# Nanobody replacements against a Methanococcoides glyoxalase-family protein

The target is a glyoxalase/bleomycin resistance/extradiol dioxygenase family protein from Methanococcoides.

Target sequence: MIKNTWVNLPVKSLNDSVEFFEKLGFKFNKQFDATNMLLNDNTMVTLVEEPQFKEFAQKEVADTKTTAEAVLVLQIESKDAVNELVDKAISLGAKETRDPHEHGPMFGRSFEDLDGHVWEVFFMNEDEMSKNDEC

Starting nanobody, numbered sequentially along the chain: QVQLVESGGGLVQPGGSLRLSCAASGFTINNYWMYWVRQAPGKGPEWLSHMEPGSNTGKYTDSVKGRFTISRDNAKNTLYLQMNSLKPDDTAVYYCVALSIRSIFLYYWGQGTQVTVSS

A model of the two together, with the target as the first chain:
Amino acid sequence: MIKNTWVNLPVKSLNDSVEFFEKLGFKFNKQFDATNMLLNDNTMVTLVEEPQFKEFAQKEVADTKTTAEAVLVLQIESKDAVNELVDKAISLGAKETRDPHEHGPMFGRSFEDLDGHVWEVFFMNEDEMSKNDEC
Amino acid sequence: QVQLVESGGGLVQPGGSLRLSCAASGFTINNYWMYWVRQAPGKGPEWLSHMEPGSNTGKYTDSVKGRFTISRDNAKNTLYLQMNSLKPDDTAVYYCVALSIRSIFLYYWGQGTQVTVSS
């Protein structure tokens, strides 16, 4: 069906954004295009400078100070990983505009990256829950 | 206009059974983390059981495992909790909770249904 997914994300400075996400621990495909951020084996974010993005989309780039086009939501493996990622993002200039959210087994945090794109990162704690025994 | 409406609570003797229902409108429950949560007087909420989006498998805390069964009827957009071998310690208000896969800040609670297990 769908084999691979690329999401194009407009940025003001490619070099600043690549540095930001590399320091957060994201991997990039360095063979062909240093702008493809690997989220997992089949999902990537392509960082695209705003003039080129405008040409691709045939629309103006949204003003992220007052509007949002998308929210990127990442489920990751632990509460510590959520905190490490978001704390590092803030130290590198991202903004945390909402409090950490804990709702039962779900722990999550949100930040706006250097270009104001909204990221949500969460962990679902299932360690204390298990299936009923099956026959 | 999202709504979760629990029903099926009541007074039951120890060892008895109840089936709780949670009718959802305004969203598709199969696309949400669906939970049963209970809160006894003077205690914090206890997240008892859930089904993951798209999954038919229920998971449970140790306190209810083997006694409670969560299930989902996607055609009726309704979540159920079958509660067997009820104990006085199961006395609480039971809530149906939906957690969105779209955002960590988007969740819905029902108004709750009272379950009282009394000798």
């Amino acid at each position: 069906m769908i084999k691979n997914t690329w999401v194009n994300l407009p940025v003001k400075s490619l070099n600043d954004s690549v540095e930001f996400f590399e320091k957060l621990g994201f991997k990039f495909n360095k063979q062909f295009d240093a702008t493809n951020m690997l989220l997992n084996d089949n999902t990537m974010v392509t960082l695209v400078e705003e003039p080129q993005f405008k040409e691709f989309a045939q629309k103006e780039v949204a003003d992220t100070k007052t509007t949002a086009e998308a929210v990127l939501v990442l489920q990751i493996e632990s509460k510590d990983a959520v905190n490490e990622l978001v704390d590092k993002a803030i130290s590198l200039g991202a903004k945390e505009t909402r409090d950490p959210h804990e709702h039962g087994p779900m722990f999550g945090r949100s930040f706006e990256d250097l270009d104001g794109h909204v990221w949500e990162v969460f962990f679902m704690n299932e360690d204390e829950m298990s299936k009923n025994d099956e026959c | 206009q999202v709504q979760l409406v629990e029903s099926g609570g009541g007074l039951v003797q120890p060892g008895g059974s109840l089936r709780l229902s949670c009718a959802a409108s305004g969203f598709t429950i199969n696309n949400y983390w669906m939970y049963w949560v209970r809160q006894a007087p003077g205690k914090g909420p206890e997240w008892l059981s859930h089904m993951e989006p798209g999954s038919n498998t229920g998971k449970y805390t140790d306190s209810v495992k083997g006694r409670f069964t969560i299930s989902r009827d996607n055609a009726k957009n309704t979540l159920y909790l079958q509660m067997n071998s009820l104990k006085p310690d199961d006395t609480a208000v039971y809530y149906c909770v939906a957690l969105s896969i779209r955002s960590i800040f988007l969740y819905y609670w029902g108004q709750g249904t009272q379950v009282t297990v009394s000798s």

All structures and outcomes described here come from computational predictions, not from measurements.

## Step 1: I101G

The binder's Ile101, in CDR3, has no stable target contact. With glycine there, predicted affinity is higher, and the variant becomes the incumbent. Gly101 only grazes the target's Val73 and Phe122, but binder residues Trp33, Leu99 and Ile104 gain packing on target Gln75, Pro105 and His101, respectively. Removing the branched side chain may let the loop settle closer.

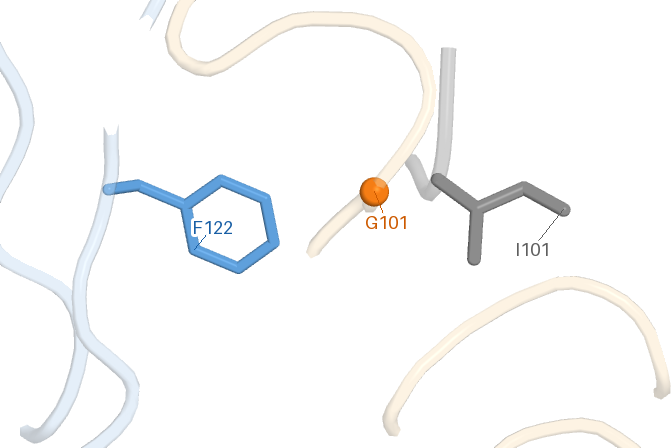
I101G beside target Phe122, with the old side chain gray, the new residue orange and the target's residues blue. Only one of the repeated predictions is pictured each time, with dashes for its possible hydrogen bonds; the discussion ignores those that don't recur across predictions.

## Step 2: F105W

In CDR3, Phe105 rests against the target's Arg98, His101 and Glu120. Tryptophan is expected to hurt badly and is discarded. No reliable binding mode emerges, perhaps because the larger ring is hard to accommodate.

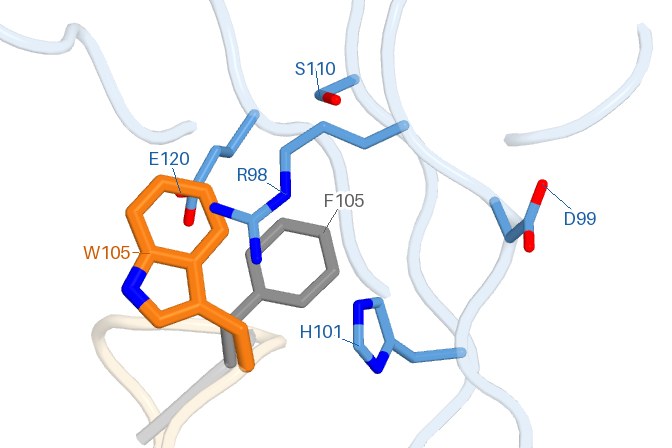
F105W with target Arg98, Asp99, His101, Ser110 and Glu120.

## Step 3: F105Y

Tyrosine adds a hydroxyl to that same ring. The modelled interaction gets much weaker, so phenylalanine stays. The complex cannot be placed with confidence, leaving no contacts to explain the drop.

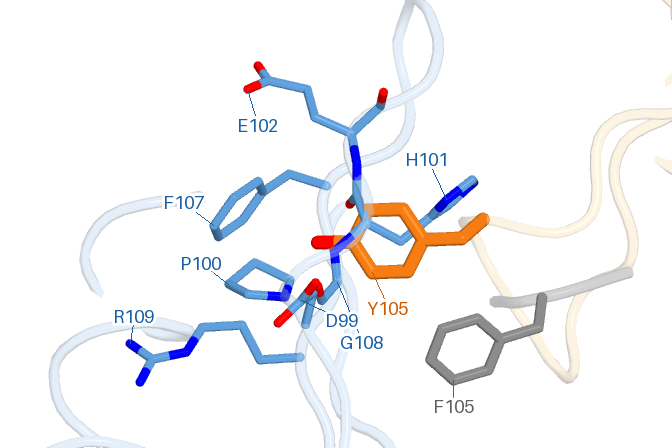
F105Y overlaid on the earlier design's pose, near target Asp99, His101 and Arg109.

## Step 4: G101P and F105Y

Tyrosine again replaces Phe105, while proline replaces Gly101, which skims target Val73 and Phe122. Predicted affinity is essentially unchanged, and the incumbent stands. Tyr105 keeps the ring's packing and hydrogen-bonds to target Ser110 and the Asp99 backbone, but binder Lys59 loses target Met129. Proline may steady a loop shape that accepts tyrosine.

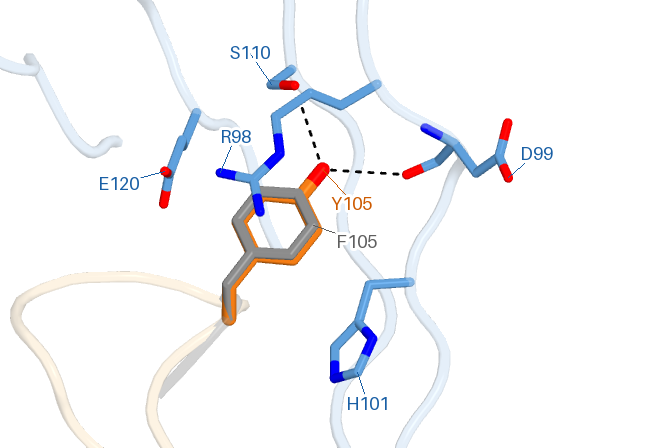
F105Y with target Arg98, Asp99, His101, Ser110 and Glu120.

## Step 5: W33H and S100Y

Trp33 in CDR1 packs against target Gln75, Phe122 and Met124 and hydrogen-bonds to Glu126; Ser100 in CDR3 brushes target Met106. Predicted affinity is far lower for this pair, which is dropped. No dependable pose is found. Histidine may cover too little nonpolar surface, or tyrosine may crowd the loop.

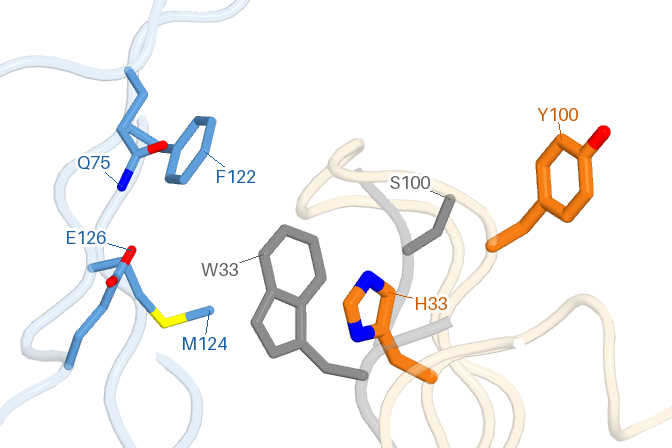
W33H and S100Y with target Gln75, Phe122, Met124 and Glu126.

## Step 6: L99S, G101L and I104T

Besides the lightly engaged Gly101, this step replaces Leu99, which lies on target His103, Pro105, Met106 and Met124, and Ile104, which lies on target His101, Met106, Gly108, Arg109 and Phe122. The combination is expected to hurt severely and is not kept. Its placement is uncertain; lost hydrophobic packing and renewed bulk at 101 are both plausible causes.

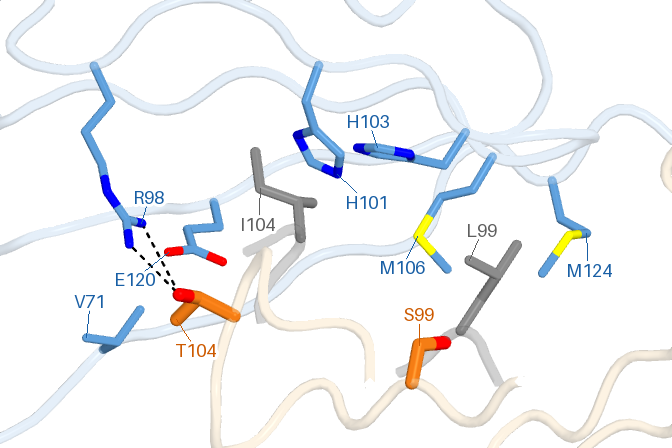
I104T and L99S near target His101, His103, Met106 and Met124.

## Step 7: V97I and S103H

Within CDR3, Val97 just reaches target His103, and Ser103 hydrogen-bonds to target Glu120. With both enlarged, the modelled interaction gets far weaker, and the incumbent remains. There is no trustworthy pose, though histidine may be too bulky to reproduce serine's bond.

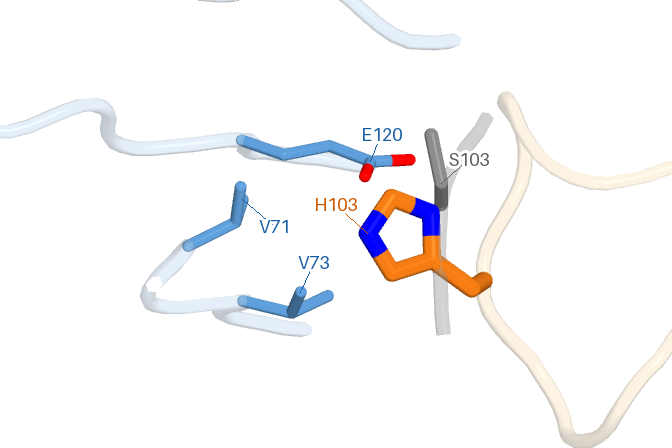
S103H with target Val71, Val73 and Glu120.

## Step 8: S100V, S103N and I104A

These replacements alter the binder residues touching target Met106, Glu120 and the patch around Phe122. Predicted affinity is sharply lower, so none is retained. Without a credible pose, the cause is open, but alanine probably leaves much of isoleucine's space empty.

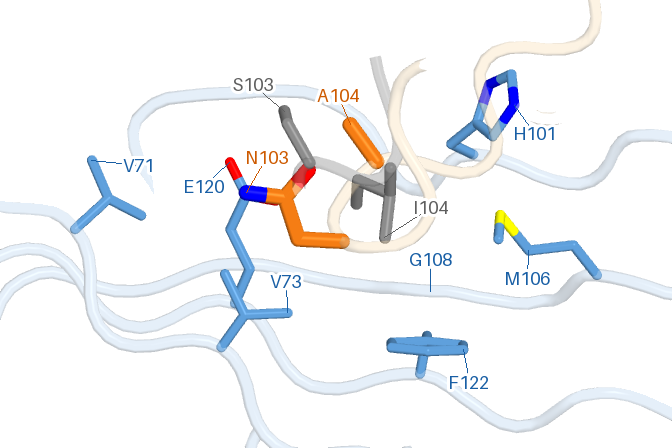
I104A and S103N overlaid on the earlier design's pose, near target Met106, Glu120 and Phe122.

## Step 9: E52R

Glu52 in CDR2 sits against the like-charged target Glu126. Reversing its charge is expected to hurt, and glutamate stays. Arg52 forms salt bridges with target Glu126 and Asp127, but the pose shifts. Binder Trp33 trades packing on target Gln75 and Phe122 for Glu126, which binder His50 loses. Here the displaced packing apparently outweighs the charge pairing.

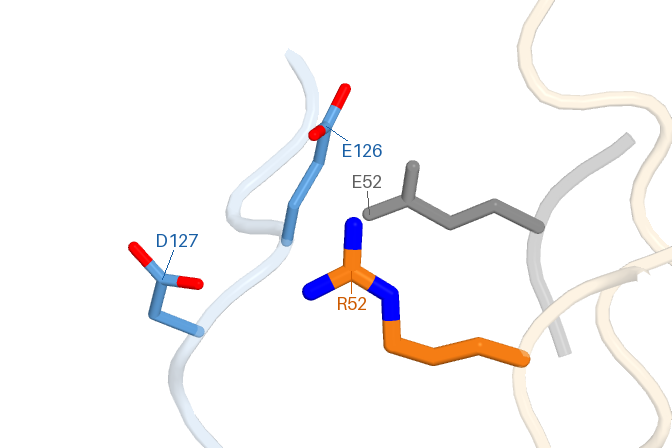
E52R with target Glu126 and Asp127.

## Step 10: I104G and Y107F

Ile104 combines its packing with backbone hydrogen bonds to target His101 and Glu120, while Tyr107, also in CDR3, leans on target His101 and His103. The modelled interaction gets much weaker, and the pair is rejected. No firm pose results. Glycine's missing side chain and added flexibility seem likelier causes than the missing hydroxyl.

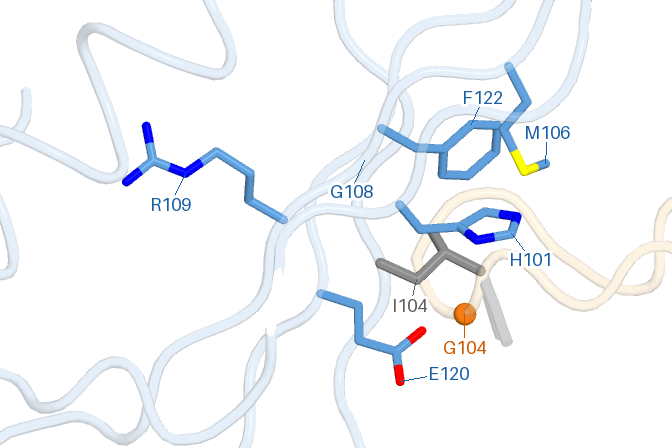
I104G overlaid on the earlier design's pose, near target His101, Met106, Glu120 and Phe122.

## Step 11: L99P and I104Y

Rings now replace Leu99 and Ile104, both packed around target Met106. This is expected to hurt greatly, and the incumbent holds. The binding mode is unresolved; proline could distort the loop, and tyrosine could overfill isoleucine's site.

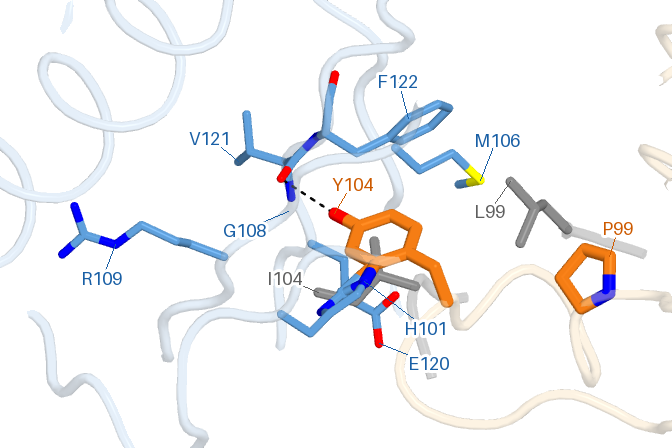
I104Y and L99P near target His101, Met106, Glu120 and Phe122.

## Step 12: T57I and R102Q

Thr57 in CDR2 contacts target Lys131, and Arg102 in CDR3 grazes target Val73 and Glu120. Predicted affinity is higher, and both replacements enter the incumbent. Ile57 still meets Lys131, Gln102 brushes only Val73, and binder Ile104 gains packing on Glu120. Isoleucine may better suit lysine's aliphatic stem, or glutamine may ease CDR3's fit.

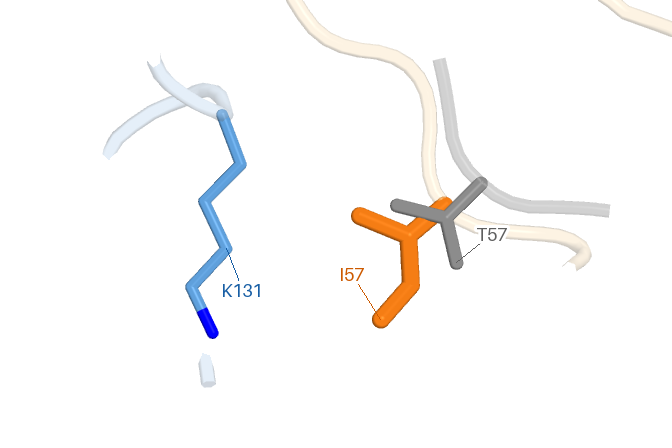
T57I with target Lys131.

## Step 13: S103R and Y107S

Ser103 bonds to target Glu120, and Tyr107 now rests on target His103. With these replacements the modelled interaction gets weaker, so neither is carried forward. Ser107 hydrogen-bonds to His103, but Arg103 finds no lasting partner. Binder Ile104 loses its hold on target His101, and binder Leu99 loses target Met124, suggesting a loosened loop.

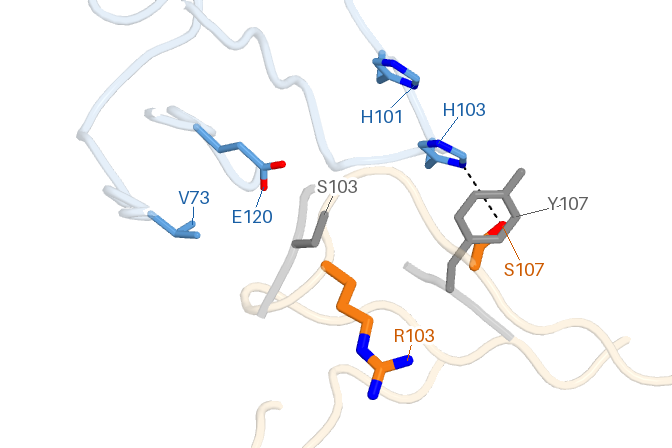
Y107S and S103R with target Val73, His101, His103 and Glu120.

## Step 14: E52A and S103D

Glu52 lies near target Glu126, and Ser103 bonds to target Glu120. Predicted affinity is much lower for this variant, which is set aside. It yields no convincing pose. Although alanine removes one like-charge pairing, aspartate probably creates another against Glu120.

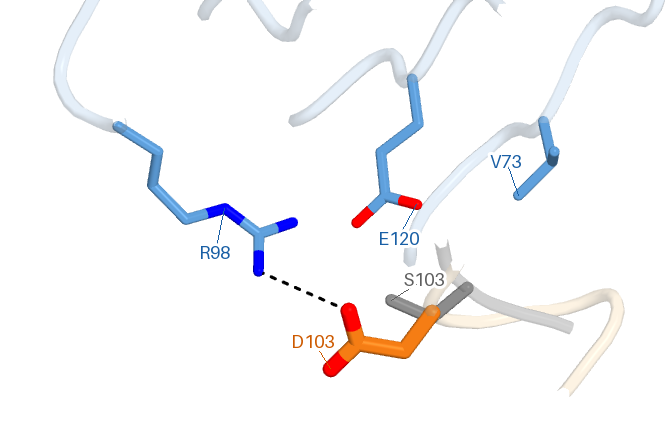
S103D with target Val73, Arg98 and Glu120.

## Step 15: G101P, F105Y and Y107H

The step 4 replacements return, joined by histidine for Tyr107, which contacts target His103. Predicted affinity holds roughly level, leaving the incumbent in place. Tyr105 bonds to target Ser110, and His107 packs against target His101 and His103. These gains may be offset as binder Lys59 and Leu99 lose target Met129 and Met124, respectively.

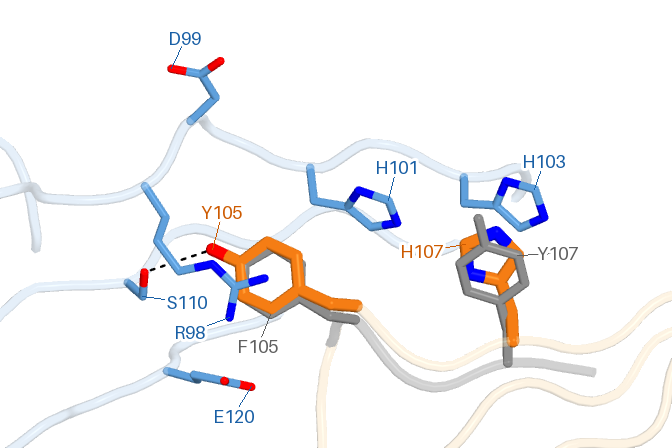
F105Y and Y107H near target Arg98, His101, His103 and Ser110.

## Step 16: N56D and F105Y

Asn56 in CDR2 has no persistent target contact, whereas Phe105 lies on target Arg98, His101 and Glu120. The pair is expected to help and joins the incumbent. Asp56 remains unengaged, and binder Leu99 loses target Met124, but Tyr105 adds hydrogen bonds to target Ser110 and the Asp99 backbone. These may contribute, although steps 3, 4 and 15 suggest that tyrosine's value depends on the surrounding sequence.

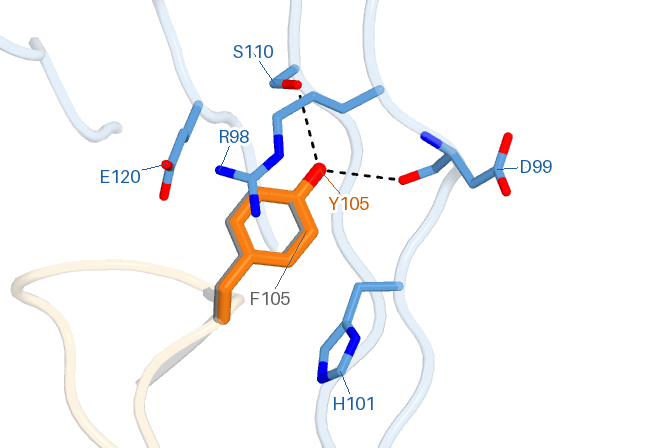
F105Y with target Arg98, Asp99, His101, Ser110 and Glu120.

## Step 17: G101A, Y105T and Y107S

Gly101 sits by target Phe122, Tyr105 spans target Arg98 to Ser110 and Glu120, and Tyr107 covers target His101 and His103. The modelled interaction gets far weaker, and all three replacements are discarded. Ala101 packs on Phe122, but Thr105 keeps only His101 and Ser107 only His103. Binder Ser103, Ile104 and Trp109 each lose hydrogen bonding, though Ile104 gains a backbone bond to His103. The rings probably brace this network.

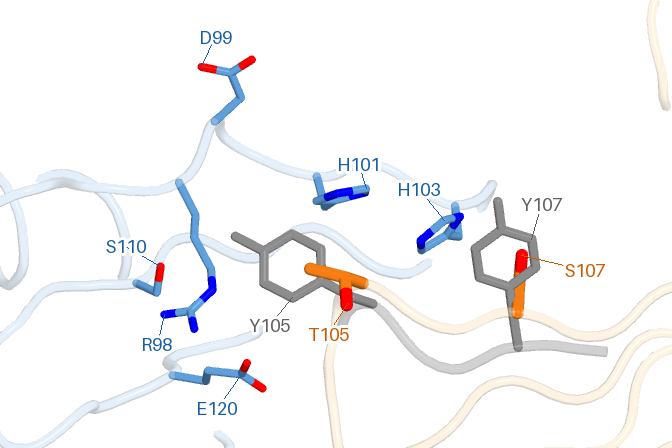
Y105T and Y107S near target Arg98, His101, His103 and Glu120.

## Step 18: I29L, E52R and L106E

Ile29 in CDR1 and Leu106 in CDR3 lack stable target contacts, while Glu52 still faces target Glu126. Predicted affinity is higher, and all three replacements are kept. Leu29 and Glu106 remain unengaged. Arg52 takes over the salt bridge to Glu126 from binder Lys59, which gains target Lys131. Binder Trp33 hydrogen-bonds to Glu126, and Leu99 trades target Met106 for Met124. Unlike in step 9, Trp33 keeps its packing, which may let the charge pairing pay off.

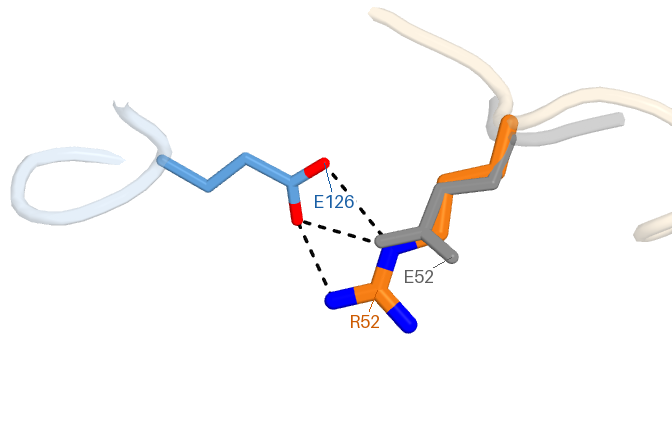
E52R with target Glu126.

## The resulting design

The best design carries I29L, E52R, N56D, T57I, I101G, R102Q, F105Y and L106E. Its interface is confidently modelled, and its predicted affinity is far higher than the starting nanobody's.

Final sequence: QVQLVESGGGLVQPGGSLRLSCAASGFTLNNYWMYWVRQAPGKGPEWLSHMRPGSDIGKYTDSVKGRFTISRDNAKNTLYLQMNSLKPDDTAVYYCVALSGQSIYEYYWGQGTQVTVSS

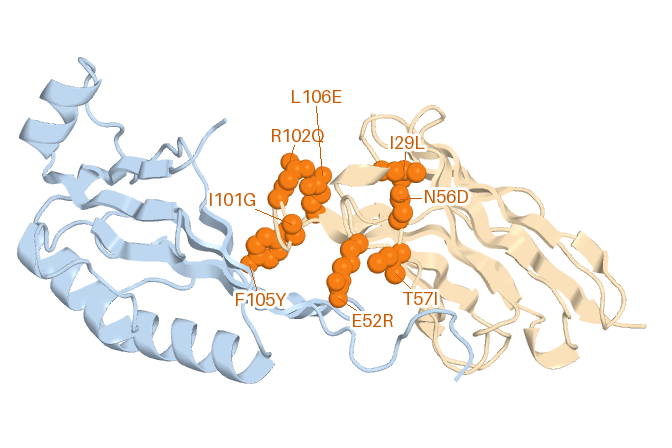
The whole final complex, with the target pale blue, the binder pale orange and side chains differing from the start as orange spheres.

## What the target wants from a binder

The predictions favor a CDR3 fitted closely to the target's strands: a small hydrogen-bond donor at 103 for Glu120, mid-sized aliphatic residues at 99 and 104 for the surface around Pro105, Met106 and Phe122, and aromatic rings at 105 and 107 beside His101. Glycine is preferred to isoleucine at 101. Tyrosine at 105 and arginine at 52, facing target Glu126, are favored only in some sequence backgrounds.

The modelled interface also rests on binder Trp33 over target Gln75, Phe122 and Met124, and on the aromatic Tyr35, Trp47 and Trp109 along target residues 103–105. Binder Ile57, Lys59, Tyr60 and Lys65 hold the target's 129–132 loop, though only position 57 was varied.

The predictions argue against tryptophan at 105, shrinking both CDR3 tyrosines, and charge pairing that displaces Trp33. They also disfavor bulk or charge at 103 and resizing Ile104, although those replacements were only tried in combination with others.